Researcher: The target is a bacterial inosine/uridine-preferring nucleoside hydrolase domain-containing protein.

Target sequence: MTGPPFAARPVLLDTDIGSDVDDALALGLVLSAPEALRLVTVSTLSGDAALRARIAARLLAIGGRSDVEVFVGEREPLLRRGRFSWFGHEGKALAPGPLAPVREEPAAERIVRAAREEDGLEIVAIGPMTNLARALALDPELPSRVAGLTIMGGHIRRVAIGSTVFAPGIDYNLCSDPEASLAVLGAGFATTLVPADVTLTTWMGAADVDALAAGGPLARALAALVRLWAPVQRDLFTGLGGEMDPDNQAFLHDPLTVLALLAPSALGFERLRIVPTIEGGVLRTLEVAQALGIGTAMRVATSVDAHAARRAIVERLTRG

Starting binder sequence: SPLLREALEERLAEMPDERNRIIVKEAFEVLKQKNPDLDDPKEAEEIFDKKIHSLKKMGWINE

Computed backbone of the complex, before any changes:
């Protein structure tokens, strides 16, 4: 390449990293493509958001990006008692060492500042919507200040995993803070939604983990995290009645969300009208017919070439 | 399976939180697909307990 025809797109990553490994894989994927994506900052949330920030900061340091600052966000949902993934392993597979800076400024304030300072800011939201809802409260014009919002969330259509069928409507991220999700989805962002019905079909296998383990320091750290996670994921998913491929080591929800921004050719998109509803504290993401004229139009990932997506993610993660 | 449905109804009666009840009911549809003819009440209870355990660990529900 004779030089980039365009500057790398500035990215803010908002994450509940630390429990499921896929947030860490998503961070690694952002870092793998500095010519395309410039990571401005990472914000964390949900439960022990400060520990999640230290995990992100450790991974940044391992990846040679201690220039990226991390901001701690909301521990709890806006209105409801919090429910958080917590398995007891969080951070424990990472060797101790230097951290990228973790700052005291609240994450919602940093999000607003990033949107004002960075022309063309892309927000990638791979956790609950709480930080974004807080940022909207601080600056209702936030949607007009960012180029786009890419969300790992929603469950729009049915998905079959082996012989198991998952009905649409509920996903973890949006349902974790229903009121925040309602606010964010209705706020007028240029939203791309990468939902569970698509992301559940994409996972990395044992050979992919081996490839990471043979890579550079960040890839090796990520491989260690996947190896810690894989038996936990298997126990949990089969406990839900799910049927997992014997080779599945980690579902790739959050990396696929980054891929939708970075290199979307493995994904198919439709512009759908989405009505989020809350009933009994449960948020659902309902697709409605265009003719009804209700809901919010969003760009929604509706299909994936799972093998192509897996290759694109793993190859990029291993090049470090 | 009638045994899985019975186990669900008993556990839902013990859940005061409406959100928990809705999530458990939705998740249980998957187990019904996998276990249509289950006829051992102890096995049915173990299957339900495992699902509840998974939902709690993942942060979908609490007590």
């Amino acid at each position: 390449m004779t030089g980039p025809p365009f500057a790398a797109r500035p990215v803010l990553l908002d994450t509940d990293i630390g429990s499921d490994v896929d947030d860490a894989l998503a961070l690694g994927l952002v870092l793998s493509a500095p010519e395309a994506l410039r990571l401005v900052t990472v914000s964390t949330l949900s439960g022990d958001a400060a520990l999640r920030a230290r995990i992100a900061a450790r991974l940044l340091a391992i990846g040679g990006r201690s220039d990226v600052e991390v901001f701690v966000g909301e521990r709890e949902p806006l209105l409801r008692r919090g429910r958080f993934s917590w398995f007891g392993h969080e951070g424990k597979a990472l060797a101790p060492g230097p951290l990228a800076p973790v700052r005291e400024e609240p994450a919602a304030e940093r999000i607003v500042r990033a949107a004002r300072e960075e022309d063309g800011l892309e927000i990638v939201a791979i956790g609950p919507m709480t930080n974004l809802a807080r940022a909207l409260a601080l600056d209702p014009e936030l949607p007009s200040r960012v180029a786009g919002l890419t969300i790992m969330g929603g469950h729009i259509r049915r998905v079959a995993i082996g012989s198991t069928v998952f009905a649409p409507g509920i996903d973890y991220n949006l349902c974790s803070d229903p009121e925040a999700s309602l606010a964010v989805l209705g706020a007028g962002f240029a939203t791309t939604l990468v939902p569970a019905d698509v992301t559940l079909t994409t996972w990395m296998g044992a050979a992919d983990v081996d490839a990471l383990a043979a890579g550079g320091p960040l890839a090796r750290a990520l491989a260690a995290l996947v190896r810690l996670w894989a038996p936990v994921q298997r126990d949990l998913f089969t406990g839900l009645g799910g049927e997992m491929d014997p080779d599945n080591q980690a579902f790739l929800h959050d990396p696929l969300t980054v891929l939708a921004l970075l290199a979307p050719s493995a994904l198919g998109f439709e512009r759908l009208r989405i009505v989020p509803t809350i009933e009994g504290g449960v948020l659902r993401t309902l697709e409605v017919a265009q003719a009804l004229g209700i809901g919010t139009a969003m760009r929604v990932a509706t299909s994936v070439d799972a093998h192509a997506a897996r290759r694109a993610i793993v190859e990029r993660l291993t090049r470090g | 399976s009638p045994l899985l449905r019975e186990a669900l109804e008993e556990r839902l009666a013990e859940m005061p939180d409406e959100r928990n009840r809705i999530i458990v009911k939705e998740a249980f549809e998957v187990l019904k697909q996998k276990n249509p003819d289950l006829d051992d009440p102890k096995e049915a209870e173990e299957i339900f307990d495992k699902k509840i355990h998974s939902l709690k660990k993942m942060g979908w529900i609490n007590e």

Modeller: All structures and binding effects discussed here are computed predictions, not measurements.

Researcher: What's the predicted binding verdict on E18L+I61V in the binder?

Modeller: Unfavorable: weaker predicted binding. Binder E18 rests against target G280, while binder I61 only grazes target R83. The variant cannot be placed reliably on the target, so its contacts offer no explanation. The starting sequence remains the working design.

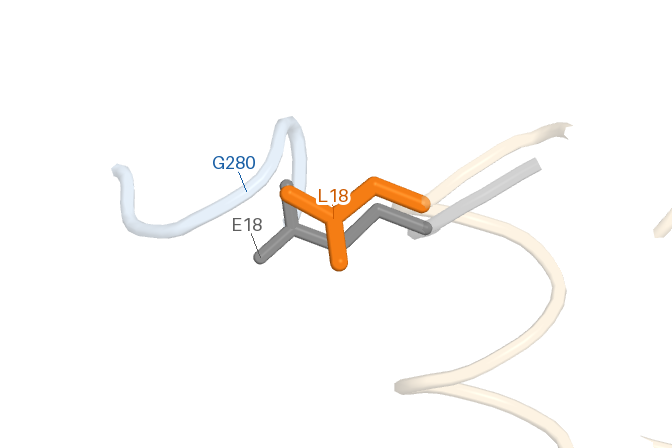
Binder replacement E18L beside target G280, with the old side chain gray, the new one orange and the target blue. Here and below, any dashes link polar atoms that lie close in one sampled model; the text goes by what most predictions agree on, which may be fewer bonds.

Researcher: Is modelled binding impaired by E18L+G59E?

Modeller: Yes, severely, and no dependable pose is predicted. Binder G59 lies in a loop skimming target R83, F84, S85 and Y172. Since E18L also appears in the previous variant, the steeper drop may mean that glutamate crowds this spot or disfavors a bend that glycine allows.

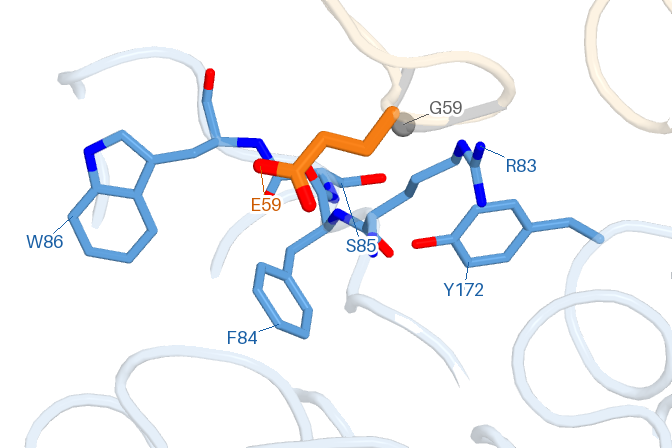
G59E, overlaid on the earlier design's pose, near target R83, F84, S85, W86 and Y172.

Researcher: Quick question: does I23H+L31V improve predicted binding?

Modeller: No, predicted binding stays about the same. In the binder's second helix, H23 sits more fully against target V282, and position 31 trades a glancing contact with target G241 for one with L240. Binder R19 loses its hydrogen bond to target C175, so gains and losses may cancel. Neither replacement is kept.

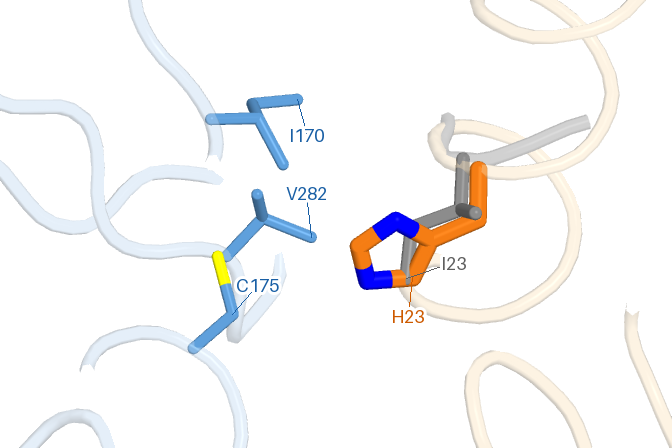
I23H with target I170, C175 and V282.

Researcher: Does I22Y+M58K leave computed binding unchanged?

Modeller: No, computed binding falls sharply. Binder I22 lies against target G280 and V282, and binder M58 against target L236 and L240. The new pose is uncertain, but tyrosine may be too bulky, or lysine's charge may suit the leucines poorly.

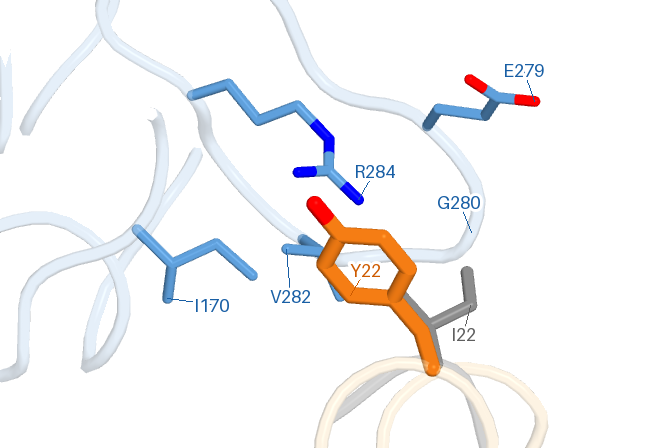
I22Y, overlaid on the earlier design's pose, near target I170, G280, V282 and R284.

Researcher: What's the verdict on E26F+K34R+I61V?

Modeller: Unfavorable: binding is predicted to weaken. Binder E26 forms a salt bridge with target R284, and binder K34 with target E243. Arginine could preserve the latter, but phenylalanine cannot supply the former. That is a plausible cost, though there is no trustworthy pose to confirm it.

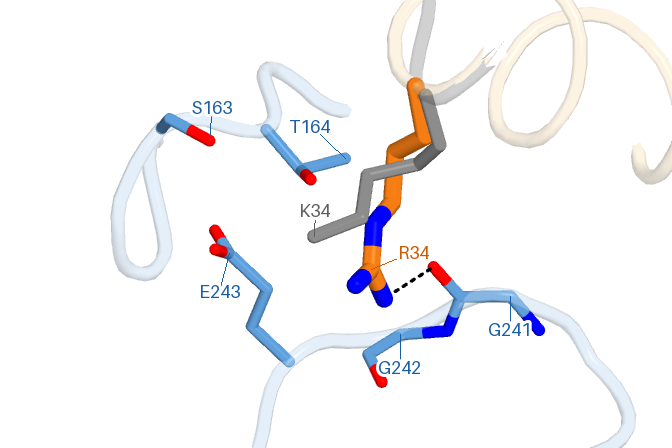
K34R with target T164, G241 and E243.

Researcher: Is predicted binding impaired by K34Y+L55M?

Modeller: Yes, it is predicted to suffer. Tyrosine removes the positive charge facing target E243, while methionine puts a more flexible chain where binder L55 meets target L240. Either could contribute, and the variant's placement is unresolved.

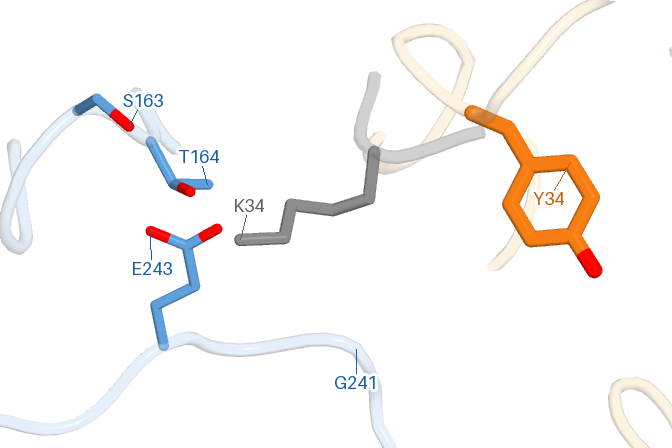
K34Y with target S163, T164, G241 and E243.

Researcher: Is I22T+W60F+N62D expected to make the binder bind better?

Modeller: Yes, predicted binding goes up, and this becomes the working design. Binder T22 keeps the contacts with target G280 and V282 and adds a hydrogen bond to the G280 backbone. Binder F60 still meets target I170 and Y172, though no longer D171.

Where binder N62 hydrogen-bonds to target R83, D62 forms salt bridges with R81 and R83, a natural match for this arginine-rich loop. Binder R19 gives up its backbone hydrogen bond with target G280 and its contact with V282. The new polar contacts plausibly outweigh that, but the credit belongs to the set.

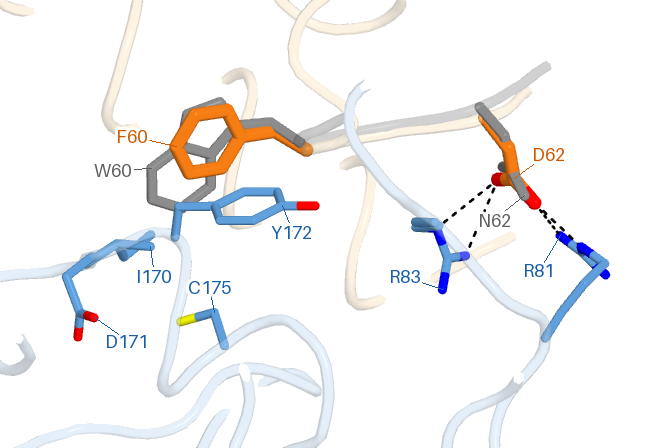
W60F and N62D with target R81, R83, I170, D171 and Y172.

Researcher: Does E18H+R19Y+E26K leave modelled binding unchanged?

Modeller: No, modelled binding drops far below the new working design's, with no reliable pose. Lysine puts a positive charge where binder E26 pairs with target R284, which suggests repulsion. The other replacements may also disturb the fit along target G280 and G281.

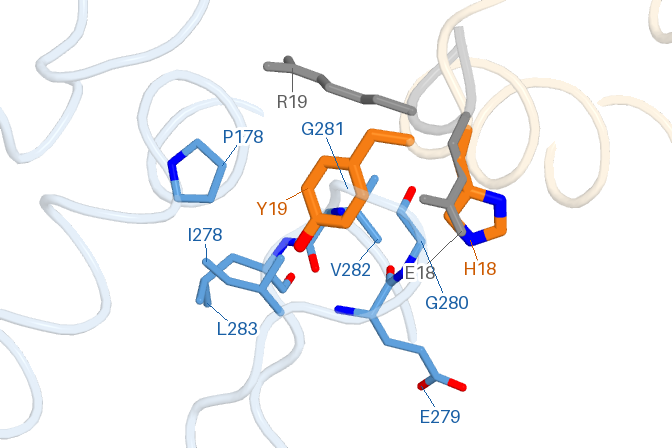
R19Y and E18H, overlaid on the earlier design's pose, near target E279, G280, G281 and V282.

Researcher: What's the verdict on D17S+R19M+A27V?

Modeller: Strongly unfavorable: much weaker predicted binding. Serine cannot reproduce binder D17's salt bridge with target R83, and methionine lacks the polar tip of binder R19, which hydrogen-bonds to the target C175 backbone. Binder A27 has no consistent target contact. Lost polar interactions are a reasonable guess, as the new arrangement is unclear.

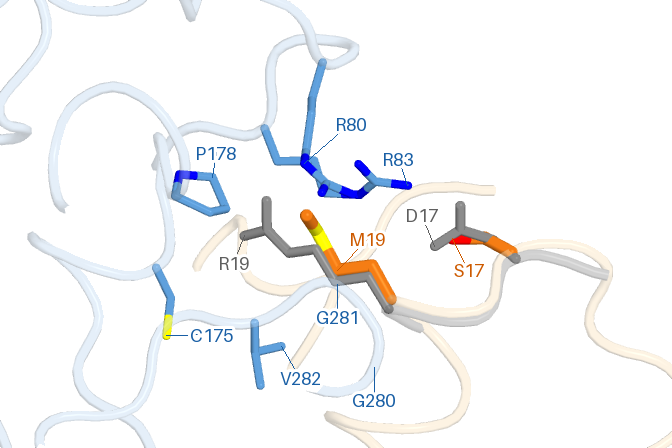
R19M and D17S with target R80, R83, C175 and G281.

Researcher: Is computed binding impaired by I23L+E26R+D62E?

Modeller: Yes, it is predicted to be badly impaired. Binder position 26 again turns positive opposite target R284. Glutamate at binder 62 keeps the charge facing target R81 and R83 but lengthens the reach, and binder L23 reshapes a side chain beside target V282. Charge reversal is a likely suspect, though it is not isolated and no pose is convincing.

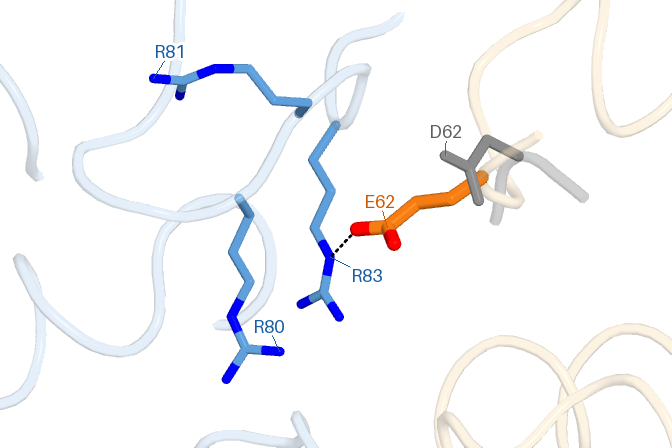
D62E with target R80, R81 and R83.

Researcher: Does L55M+I61L improve predicted binding?

Modeller: No, it is predicted to bind worse. Binder M55 only brushes target L240, against which leucine sits well, and binder position 61 remains marginal to target R83. Binder S54 also loses its hydrogen bond to target L236, and binder D62 its salt bridge with target R81. Even conservative replacements seem able to loosen nearby contacts.

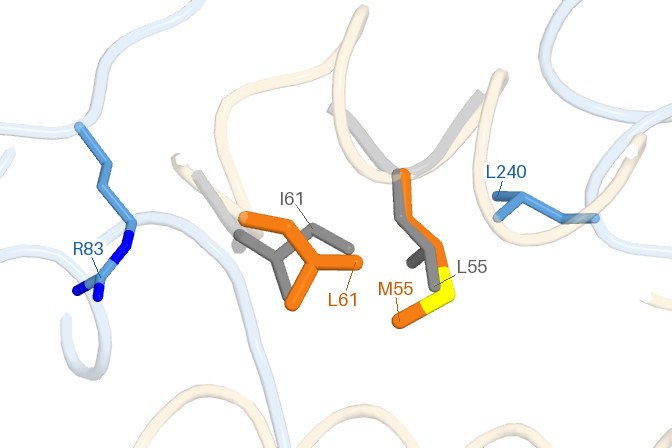
L55M and I61L with target R83 and L240.

Researcher: Does E26D+K51F leave computed binding unchanged?

Modeller: No, computed binding rises greatly, making this the working design. The shorter binder D26 retains the salt bridge with target R284 while leaving I170. In the binder's third helix, F51 gives up lysine's hydrogen bond to the target L240 backbone but still lies against that leucine, which may favor a nonpolar neighbor. Binder D17 also gains a salt bridge with target R81. The shares of the two replacements cannot be separated.

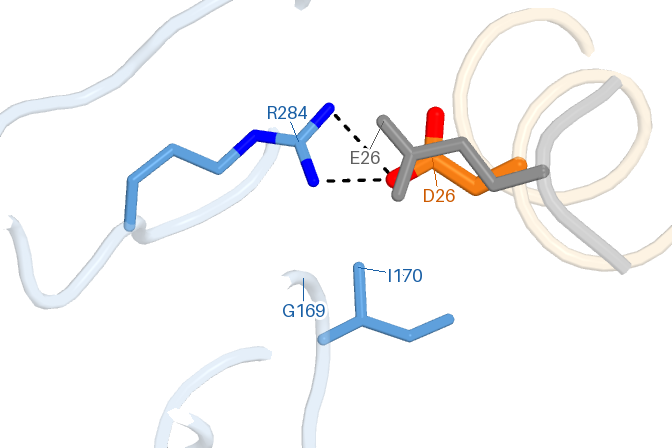
E26D with target G169, I170 and R284.

Researcher: What's the verdict on R19I+L31F+F60V?

Modeller: Very unfavorable: far weaker predicted binding. Binder I19 still touches target R80, R83 and G281, but loses arginine's hydrogen bonds to the R81 and C175 backbones. Binder V60 loses target I170, and binder S54 loses target L236.

There are gains too: binder F31 settles against target G239, L240 and G241, and the binder V60 backbone hydrogen-bonds to target R83. Apparently these do not make up for the losses.

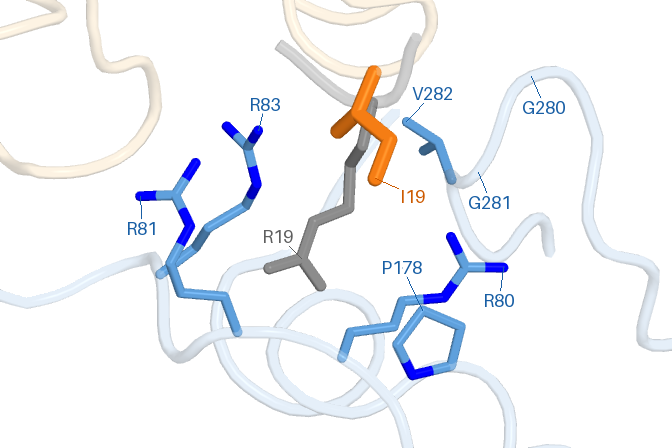
R19I with target R80, R81, R83 and G281.

Researcher: Is modelled binding impaired by K50S+L55R?

Modeller: Yes, the predicted loss is large. Binder S50 lacks lysine's salt bridge with target D235 and scarcely reaches G239. Binder R55 still contacts target L240, but brings a charge to a hydrophobic spot, where shedding its water is probably costly.

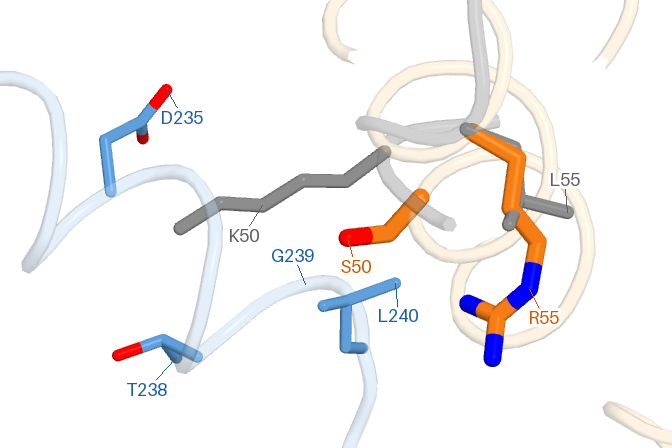
L55R and K50S with target D235, T238, G239 and L240.

Researcher: Is R19Y+K50A expected to make the binder bind better?

Modeller: No, it is expected to bind worse. Binder Y19 keeps a hydrogen bond to the target C175 backbone and picks up V282, but loses R80 and the bond to R81. Binder A50 cannot pair with target D235. The drop is smaller than with K50S+L55R, which removes the same salt bridge, hinting that R55 carries a cost of its own.

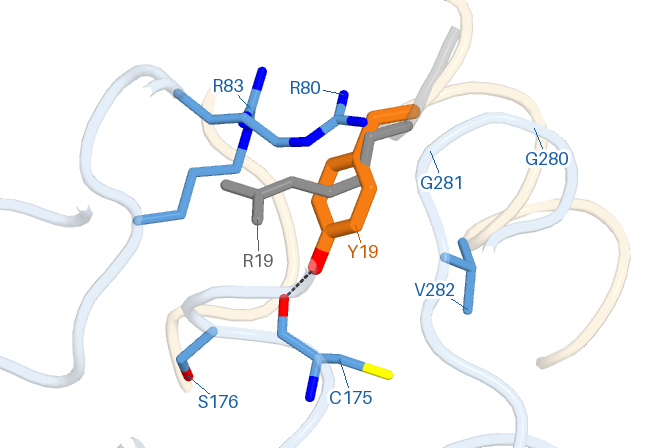
R19Y with target R80, R83, C175, G281 and V282.

Researcher: Does T22I+K57Y+F60W leave predicted binding unchanged?

Modeller: Yes, essentially unchanged in the predictions, so the working design stays. Binder I22 loses the hydrogen bond to target G280, while binder W60 regains target D171 and bonds through its backbone to target R83. Binder Y57 meets target F87 and L236, as lysine does. Restoring the original residues at 22 and 60 seems tolerable, unless Y57 masks a cost.

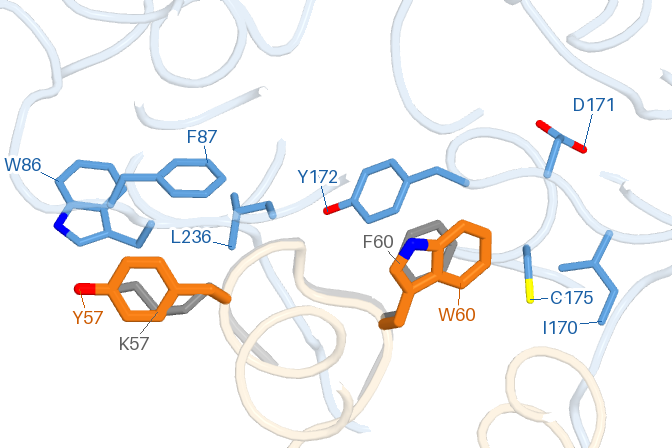
F60W and K57Y with target F87, I170, D171, Y172 and L236.

Researcher: What's the verdict on K57M+I61E?

Modeller: Unfavorable: weaker computed binding. Local contacts hardly change, with binder M57 against target F87 and L236 and binder E61 just grazing target R83. However, binder D17 loses its salt bridges to target R81 and R83. That could account for the decline, though the contacts do not show how either replacement causes it.

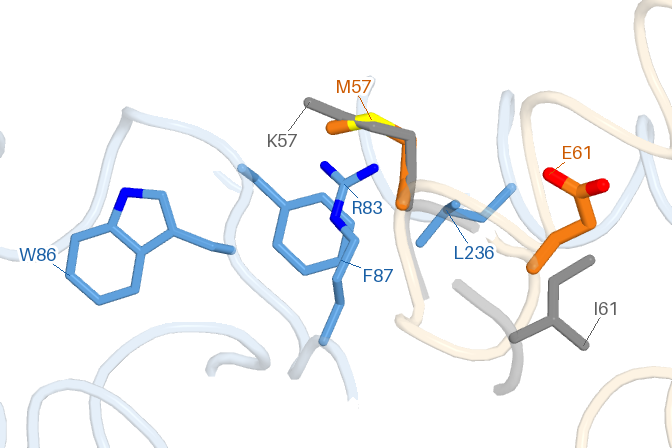
K57M and I61E with target R83, W86, F87 and L236.

Researcher: Which design comes out best overall?

Modeller: The one carrying I22T+W60F+N62D and E26D+K51F. It is predicted to bind far better than the start, and its interface is modelled with confidence.

Final binder sequence: SPLLREALEERLAEMPDERNRTIVKDAFEVLKQKNPDLDDPKEAEEIFDKFIHSLKKMGFIDE

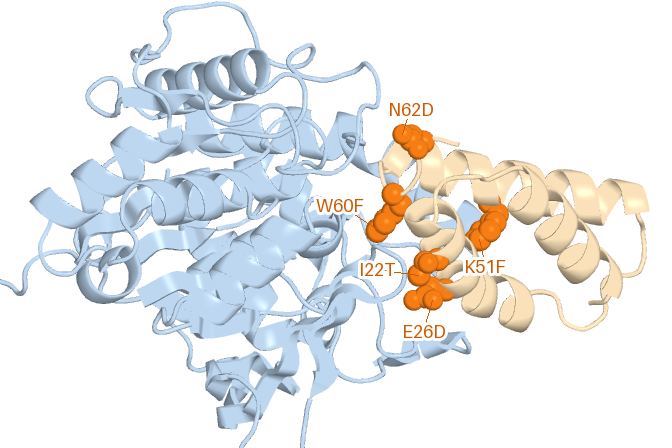
The whole final complex, with the target pale blue, the binder pale orange and side chains that differ from the start as orange spheres.

Researcher: What does this target want from a binder?

Modeller: The predictions favor matched charges around a hydrophobic contact. Acidic binder residues at 17 and 62 face target R81 and R83, and another at 26 faces target R284; all are aspartates in the best design. Binder lysines at 34 and 50 pair with target E243 and D235, respectively.

Nonpolar binder F51, L55 and M58 gather around target L240, while binder S54 hydrogen-bonds to the target L236 backbone. An aromatic at binder 60 covers target I170 and Y172, and a compact threonine or isoleucine at binder 22 fits target G280 and V282. Arginine is favored at binder 19, apparently for its hydrogen bonds to the target backbone, despite the positive target R83 nearby.

The predictions argue against positive charge at binder 26, 55 or 58, against a bulky ring at 22, and against giving up R19, G59 or the salt bridges. Because every variant combines replacements, each of these preferences remains an inference.